Designing a minibinder against a ribonuclease P protein

The starting design is an 87-residue minibinder, modelled with its first and third helices lying against the ribonuclease P protein component from Planctomycetota. All binding predictions here, structures and outcomes alike, come from computation rather than measurement.

Target sequence: MKKNGHPKSARLCAGADFKAVLEHKLFARNGLMTLYAKPNADKKTRFGVSVSSKTASAVGRNRLKRLSREAFRLNRDAVRSNFDYLIIFSPLLSRSKSCDINKLSLKDVRGSFLELLERIYKRIEN

Starting design: DPELLSILDEAEYAVKLFPRGSGFRRAAQRNYEGAKRAYRQWRREARRVERETGDPRELQKVRDAGETRQMSHVANIELLMMADDAQ

Backbone model:
């Protein structure tokens, strides 16, 4: 079990759980990523990240996953419980002239995650 | 609408990411064609509502419906990418 600085969260497993979150169609997106969320009633918060092999090299994908998990851990106070969350990095990054995936920082990923999280919560309340 | 155009751009690009002649590429192409049709339908409805009512709240409802419809096309891209990576 991976530690994320918050003892009650878990990793969202690929496969059916990713599909369920995607098909719930609650999301917010920007030029870097799409954040999906789905209520999971009575379950602990789960977090997943997906980066396609078409978006980045294996090294780049592992780095983006690491940055995303750290961004989630550092923003736990802003994250509502009883949701599954899934970050998916945009395949458009593979063609981007303005964004070098290898130079994305934790600050970039945290800022993007927090922005999208707030937009999702506003959509739920409206 | 920048968000709806962004979705359309992503759906178009996704087609090129799959091998020519593959089932994944054909599915991505159908998804893109659906996204284009949905975008054109949204534009027609938005223009009609603006012309007939001019009400910003009614226009926002049309935009929200358009975004909801296009969400399935975004999800389809992600599911295709995941399926391709899993083989």
């Amino acid at each position: 079990m991976k530690k994320n600085g918050h003892p009650k969260s878990a990793r969202l497993c690929a496969g059916a759980d990713f599909k369920a979150v995607l098909e719930h169609k609650l999301f917010a997106r920007n030029g870097l990523m799409t954040l999906y969320a789905k209520p999971n009633a009575d379950k602990k918060t789960r977090f997943g990240v997906s980066v396609s092999s078409k978006t980045a090299s294996a090294v780049g994908r592992n780095r983006l996953k690491r940055l995303s998990r750290e961004a989630f851990r550092l923003n736990r106070d802003a994250v509502r419980s009883n949701f599954d969350y899934l970050i998916i990095f945009s395949p458009l990054l593979s063609r981007s002239k303005s964004c070098d995936i290898n130079k994305l920082s934790l600050k970039d990923v945290r800022g993007s995650f927090l922005e999208l999280l707030e937009r999702i919560y506003k959509r739920i309340e409206n | 609408d920048p968000e709806l155009l962004s979705i359309l751009d992503e759906a178009e690009y996704a087609v090129k990411l799959f091998p020519r002649g593959s089932g994944f590429r054909r599915a991505a192409q159908r998804n893109y064609e659906g996204a284009k049709r949905a975008y054109r339908q949204w534009r027609r409805e938005a223009r009609r509502v603006e012309r007939e009512t001019g009400d910003p709240r009614e226009l926002q409802k049309v935009r929200d419906a358009g975004e909801t419809r296009q969400m399935s096309h975004v999800a389809n891209i992600e599911l295709l990418m995941m399926a391709d990576d899993a083989q």

Helix 1 rests on the target's Pro91 and Leu92 and forms salt bridges with its Arg29 and Arg95. Helix 3 runs across the target's Phe27, Leu22 and Phe18, ending beside Ser53 and Lys54. Every edit is to the binder, and each candidate is built from and compared with the best design so far.

What does F18N do in the loop after helix 1?

Prediction: The candidate is inferior by the score. The binder's Phe18 lies against the target's Lys54, which Asn18 only grazes. A ring probably covers the hydrocarbon stem of lysine better than a short amide can.

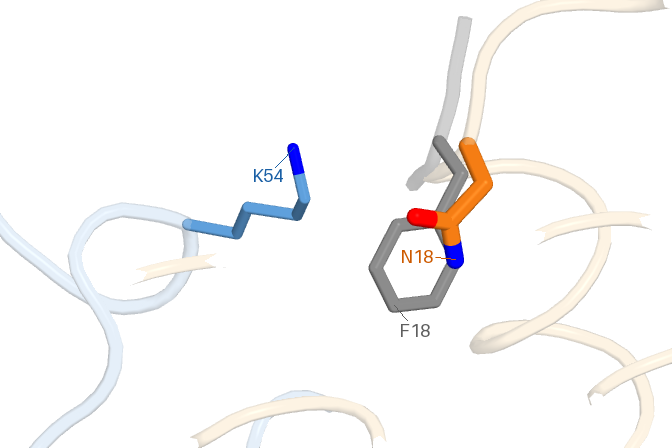
F18N beside the target's Lys54, with the old side chain gray, the new one orange and target residues blue. Here and below, any dashes link polar atoms that lie close in one sampled model; the text goes by what most predictions agree on, which may be fewer bonds.

How does I7L+D85L fare?

Prediction: It is far inferior by the score. In helix 1, Leu7 keeps isoleucine's contact with the target's Arg29. In helix 3, Asp85 hydrogen-bonds to the target's Ser53, including its backbone, whereas Leu85 cannot and hardly reaches it. Those lost bonds are the likelier cause, though neither edit is tested alone.

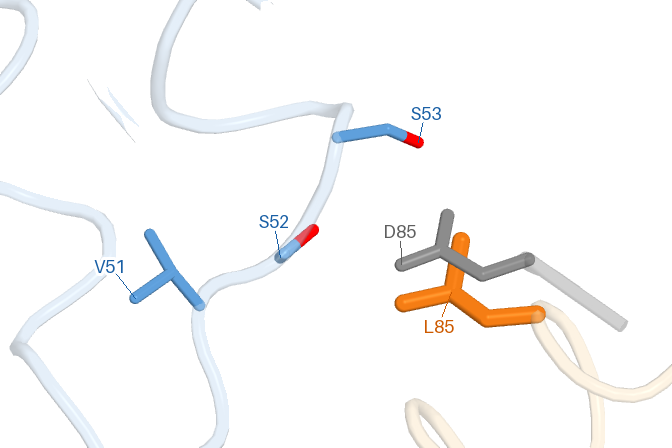
D85L beside the target's Val51, Ser52 and Ser53.

What happens with Y13G in helix 1?

Prediction: By the score, this candidate is inferior. Tyr13 covers the target's Pro91, Leu92 and Arg95 and hydrogen-bonds to Ser94. Glycine gives up nearly all of this, and the binder's Asp9 loses its salt bridge to Arg95. The binder's Leu17 picks up contacts there, apparently without replacing the ring, and glycine may also loosen the helix.

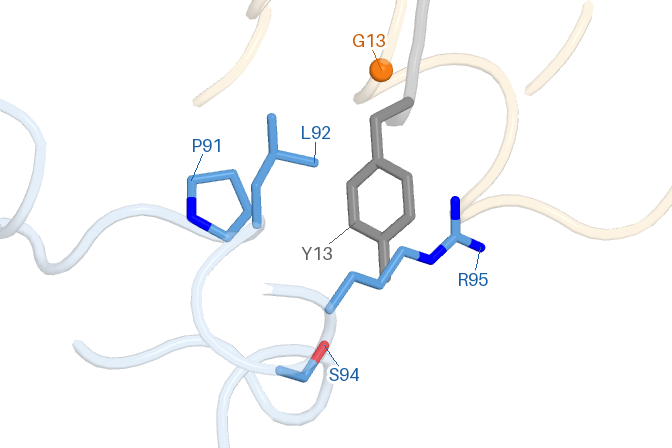
Y13G with the target's Pro91, Leu92, Ser94 and Arg95.

What is the effect of A75V in helix 3?

Prediction: The candidate is superior by the score, and A75V is carried forward. Both side chains touch the target's Leu22, but valine offers it more nonpolar surface. The binder's Ser72 also gains a hydrogen bond to the target's Lys25, and Val74 meets Phe27, so a shift in the helix's seating may contribute.

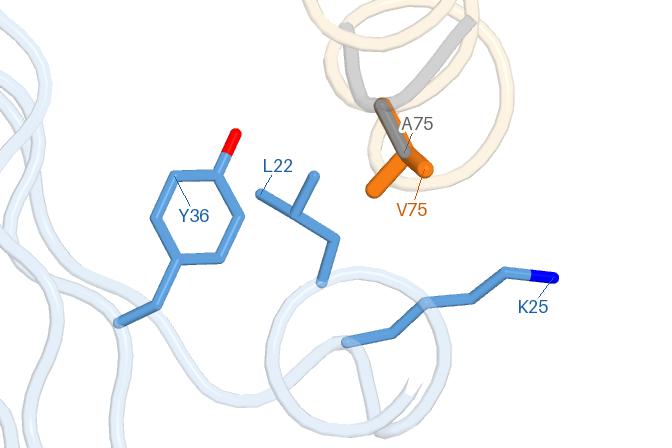
A75V near the target's Leu22, Lys25 and Tyr36.

How does L79D compare, a turn further along helix 3?

Prediction: It is far inferior by the score. Leu79 sits against the target's Leu22, while with Asp79 the binder has no reliable modelled placement. New contacts therefore cannot be read, but a charge pressed against a nonpolar patch is plausibly costly.

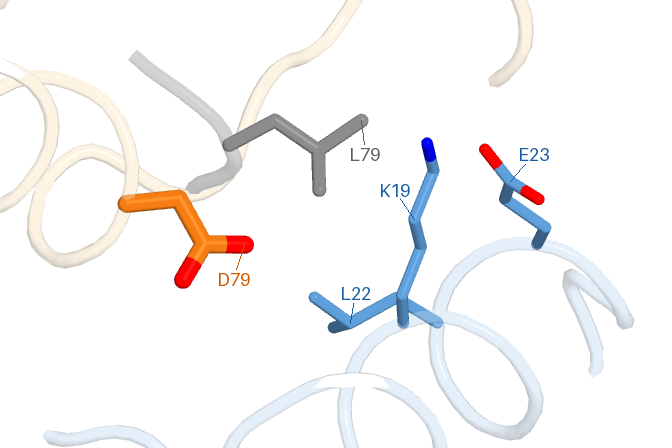
L79D, laid onto the earlier design's pose, with the target's Lys19, Leu22 and Glu23.

What follows from G66A in helix 3?

Prediction: This candidate is far superior by the score and becomes the best design so far. Neither Gly66 nor Ala66 touches the target consistently. Alanine favors a helix more than glycine does, so it may steady helix 3. Contacts along that helix rearrange: Glu67 reaches the target's Phe27, and Met71 and Val75 reach Tyr36, while those with Lys25 fall away.

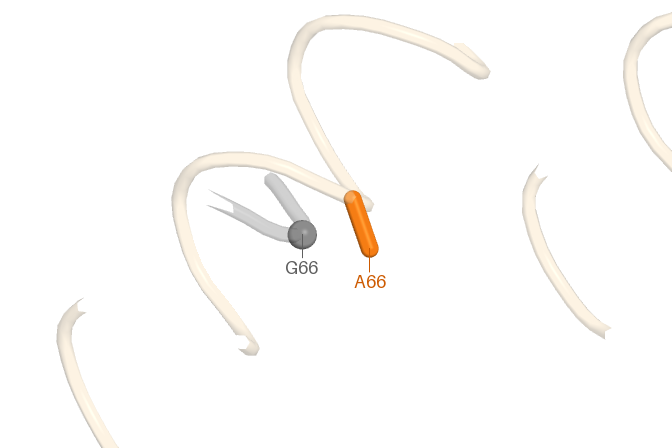
G66A, with no target residue close enough to be drawn.

What does V75A+E78W do to helix 3?

Prediction: The pair is superior by the score, and both edits are kept. Glu78 touches the target's Ile88, while Trp78 spans Leu22, Tyr36, Ile88 and Pro91 and hydrogen-bonds to Tyr36. A broad ring with a hydrogen-bond donor suits this largely nonpolar surface. Position 75, back to alanine, now only brushes Leu22 and Tyr36. Tryptophan may be taking over that area, but the edits' shares cannot be separated.

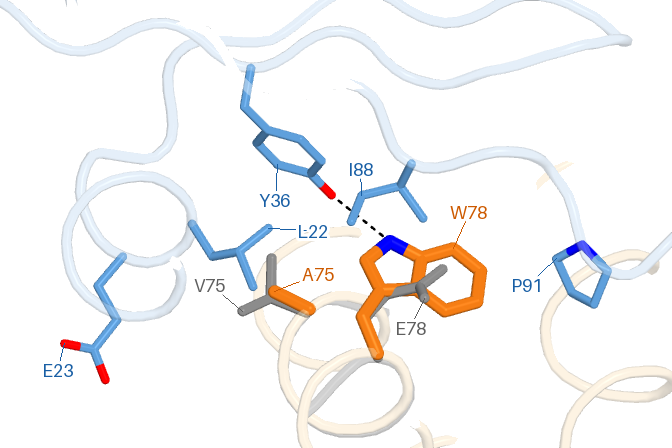
V75A+E78W with the target's Leu22, Glu23, Tyr36, Ile88 and Pro91.

How does S6Q fare near the start of helix 1?

Prediction: It is about level by the score and is not kept. Ser6 hydrogen-bonds to the target's Arg29, which the longer Gln6 scarcely contacts. The bond seems to contribute little.

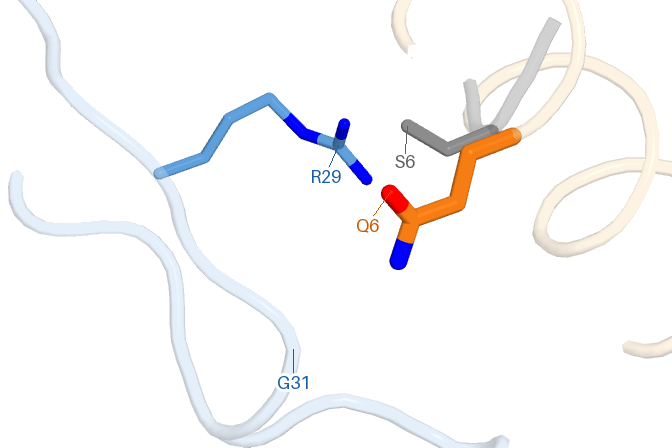
S6Q near the target's Arg29 and Gly31.

And S6D at the same position?

Prediction: The score is essentially unchanged, so Ser6 stays. Aspartate could in principle pair with the target's Arg29, but it loses serine's hydrogen bond and forms no salt bridge. Opposite charges nearby do not guarantee a contact.

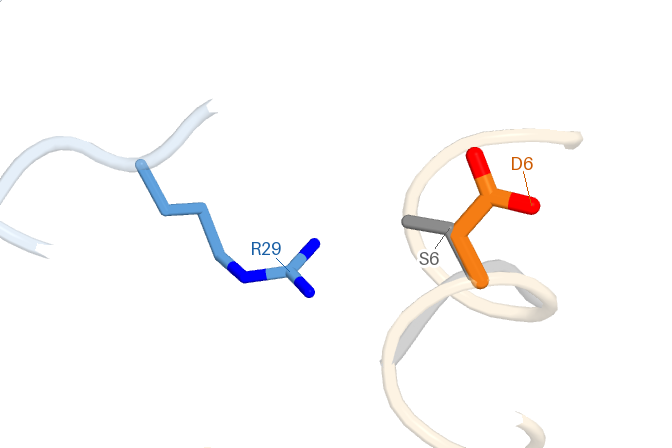
S6D beside the target's Arg29.

What comes of D9N+E10V in helix 1?

Prediction: The candidate is comparable by the score and is set aside. Asn9 loses aspartate's salt bridge to the target's Arg95. Val10 loses glutamate's salt bridge to Arg29 and hydrogen bond to Ser90, yet still lies on Pro91 and Leu92. These polar links appear dispensable, perhaps because water competes for them.

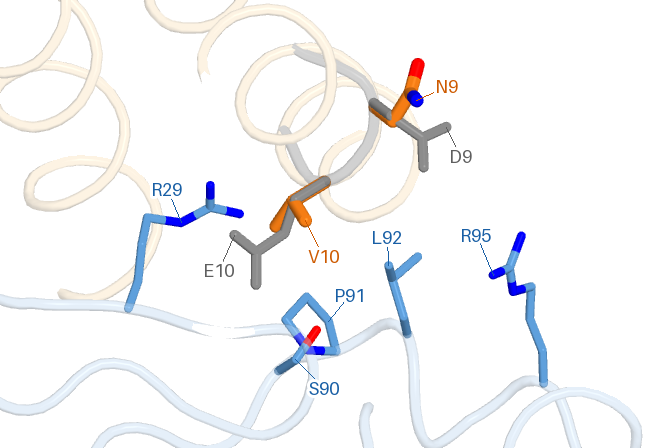
D9N+E10V with the target's Arg29, Ser90, Pro91, Leu92 and Arg95.

What does E10M do on its own?

Prediction: It is roughly even by the score, and Glu10 remains. Methionine also gives up the bonds to the target's Arg29 and Ser90 while touching Pro91 and Leu92. All three side chains tried here share that packing, which suggests the charge is optional.

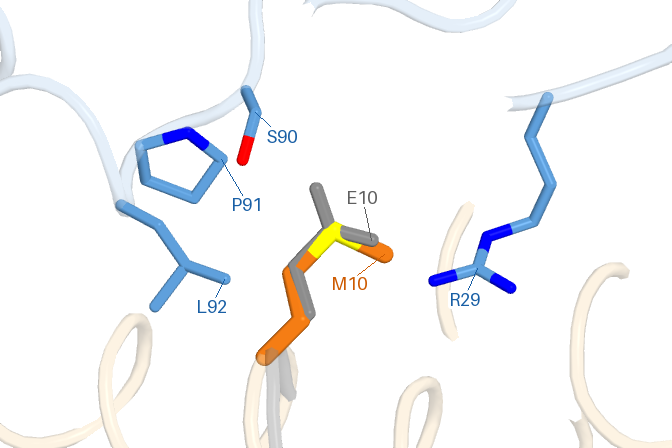
E10M with the target's Arg29, Ser90, Pro91 and Leu92.

How does W78R+D84E compare in helix 3?

Prediction: By the score it is about equal, and neither edit is adopted. Arg78 loses tryptophan's contacts with the target's Leu22 and Pro91, but keeps Ile88 and hydrogen-bonds to both Tyr36 and Thr34. Glu84 preserves aspartate's salt bridge to Lys54. Arginine's long stem and donor groups may make up for the missing ring.

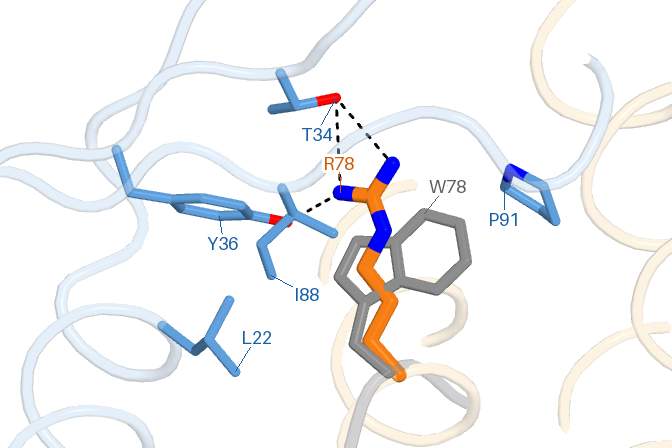
W78R with the target's Leu22, Thr34, Tyr36, Ile88 and Pro91.

What is the result of M81F in helix 3?

Prediction: The score hardly moves, and Met81 is retained. Both side chains meet the target's Ser52, Lys54 and Pro91, although the binder's Phe18 loses touch with Lys54. The site seems to accept either large nonpolar shape.

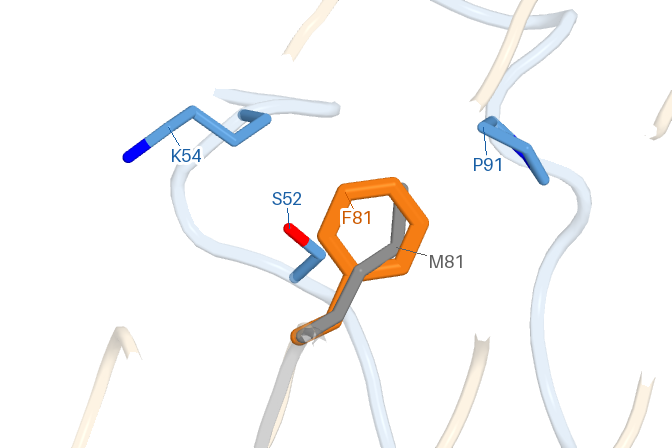
M81F with the target's Ser52, Lys54 and Pro91.

What happens with L17A at the end of helix 1?

Prediction: The candidate is on a par by the score and is not taken up. Alanine still reaches the target's Lys54, as leucine does, so the extra bulk appears unnecessary.

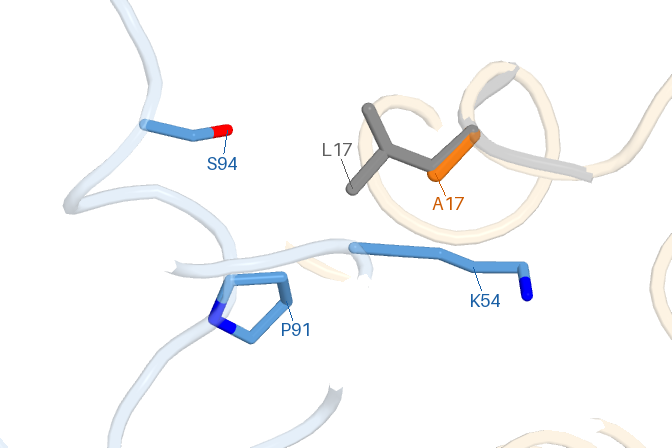
L17A near the target's Lys54, Pro91 and Ser94.

How does Y13H+A75P fare, with an edit in each contacting helix?

Prediction: It is far inferior by the score. His13 still touches the target's Leu92 and Arg95, but loses tyrosine's contact with Pro91 and its hydrogen bonds to Ser94 and Arg95. Pro75 meets the target's Leu22 and Lys25 more than alanine does, yet proline lacks the backbone hydrogen a helix needs and may distort helix 3. Either edit, or both, could be responsible.

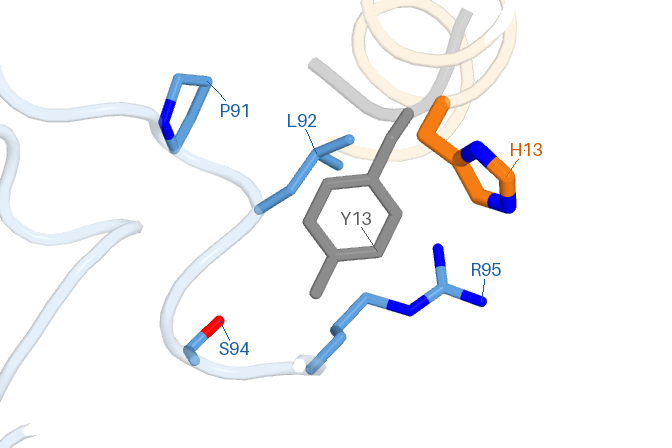
Y13H with the target's Pro91, Leu92, Ser94 and Arg95.

What does D9N do by itself?

Prediction: It is about level by the score, leaving Asp9 in place. The salt bridge to the target's Arg95 disappears, and Asn9 just skims Leu92. This agrees with D9N+E10V that the bridge matters little.

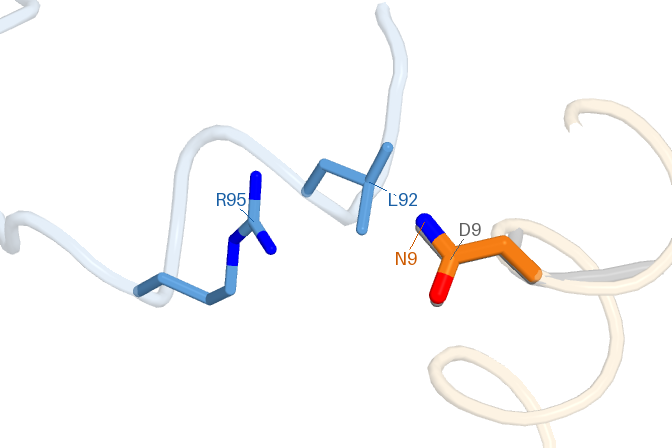
D9N near the target's Leu92 and Arg95.

What is the effect of L79V in helix 3?

Prediction: The candidate is much the same by the score, so Leu79 stays. Leucine touches the target's Lys19 and Leu22, and valine only Lys19. Set beside L79D, this suggests that nonpolar character matters more here than reach.

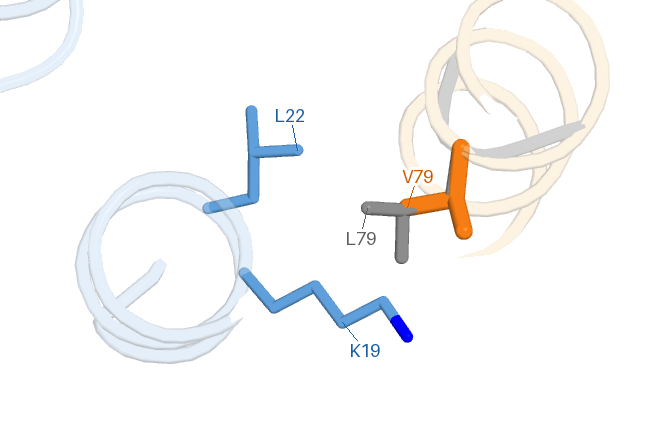
L79V with the target's Lys19 and Leu22.

The best design overall comes from the V75A+E78W candidate. With position 75 restored to alanine, it differs from the start by G66A+E78W. It is far superior to the start by the score, and its interface is predicted with confidence.

Final design: DPELLSILDEAEYAVKLFPRGSGFRRAAQRNYEGAKRAYRQWRREARRVERETGDPRELQKVRDAAETRQMSHVANIWLLMMADDAQ

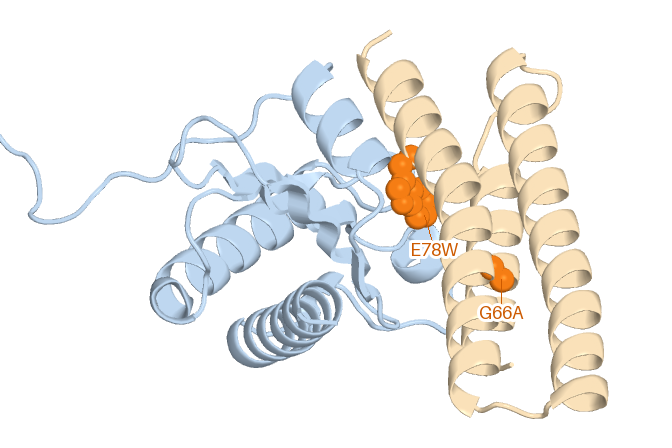
The whole final complex, with the target pale blue, the binder pale orange and the side chains that differ from the start as orange spheres.

Against this target, the predictions favor a steady helix 3, with alanine rather than glycine at binder position 66. They favor a long hydrogen-bond donor at 78, tryptophan or apparently arginine, facing the target's Tyr36 and Ile88. Near the target's Leu22, they favor alanine or valine at 75 and leucine or valine at 79, while 81 takes methionine or phenylalanine. They also favor keeping the binder's Tyr13 over the target's Pro91 to Arg95, its Phe18 against Lys54 and, less certainly, its Asp85 at Ser53. Binder positions 6, 9, 10 and 17 tolerate the changes tried.

The predictions argue against glycine at 13, asparagine at 18 and aspartate at 79. Leucine at 85, histidine at 13 and proline at 75 are also suspect, though each is seen only alongside another edit.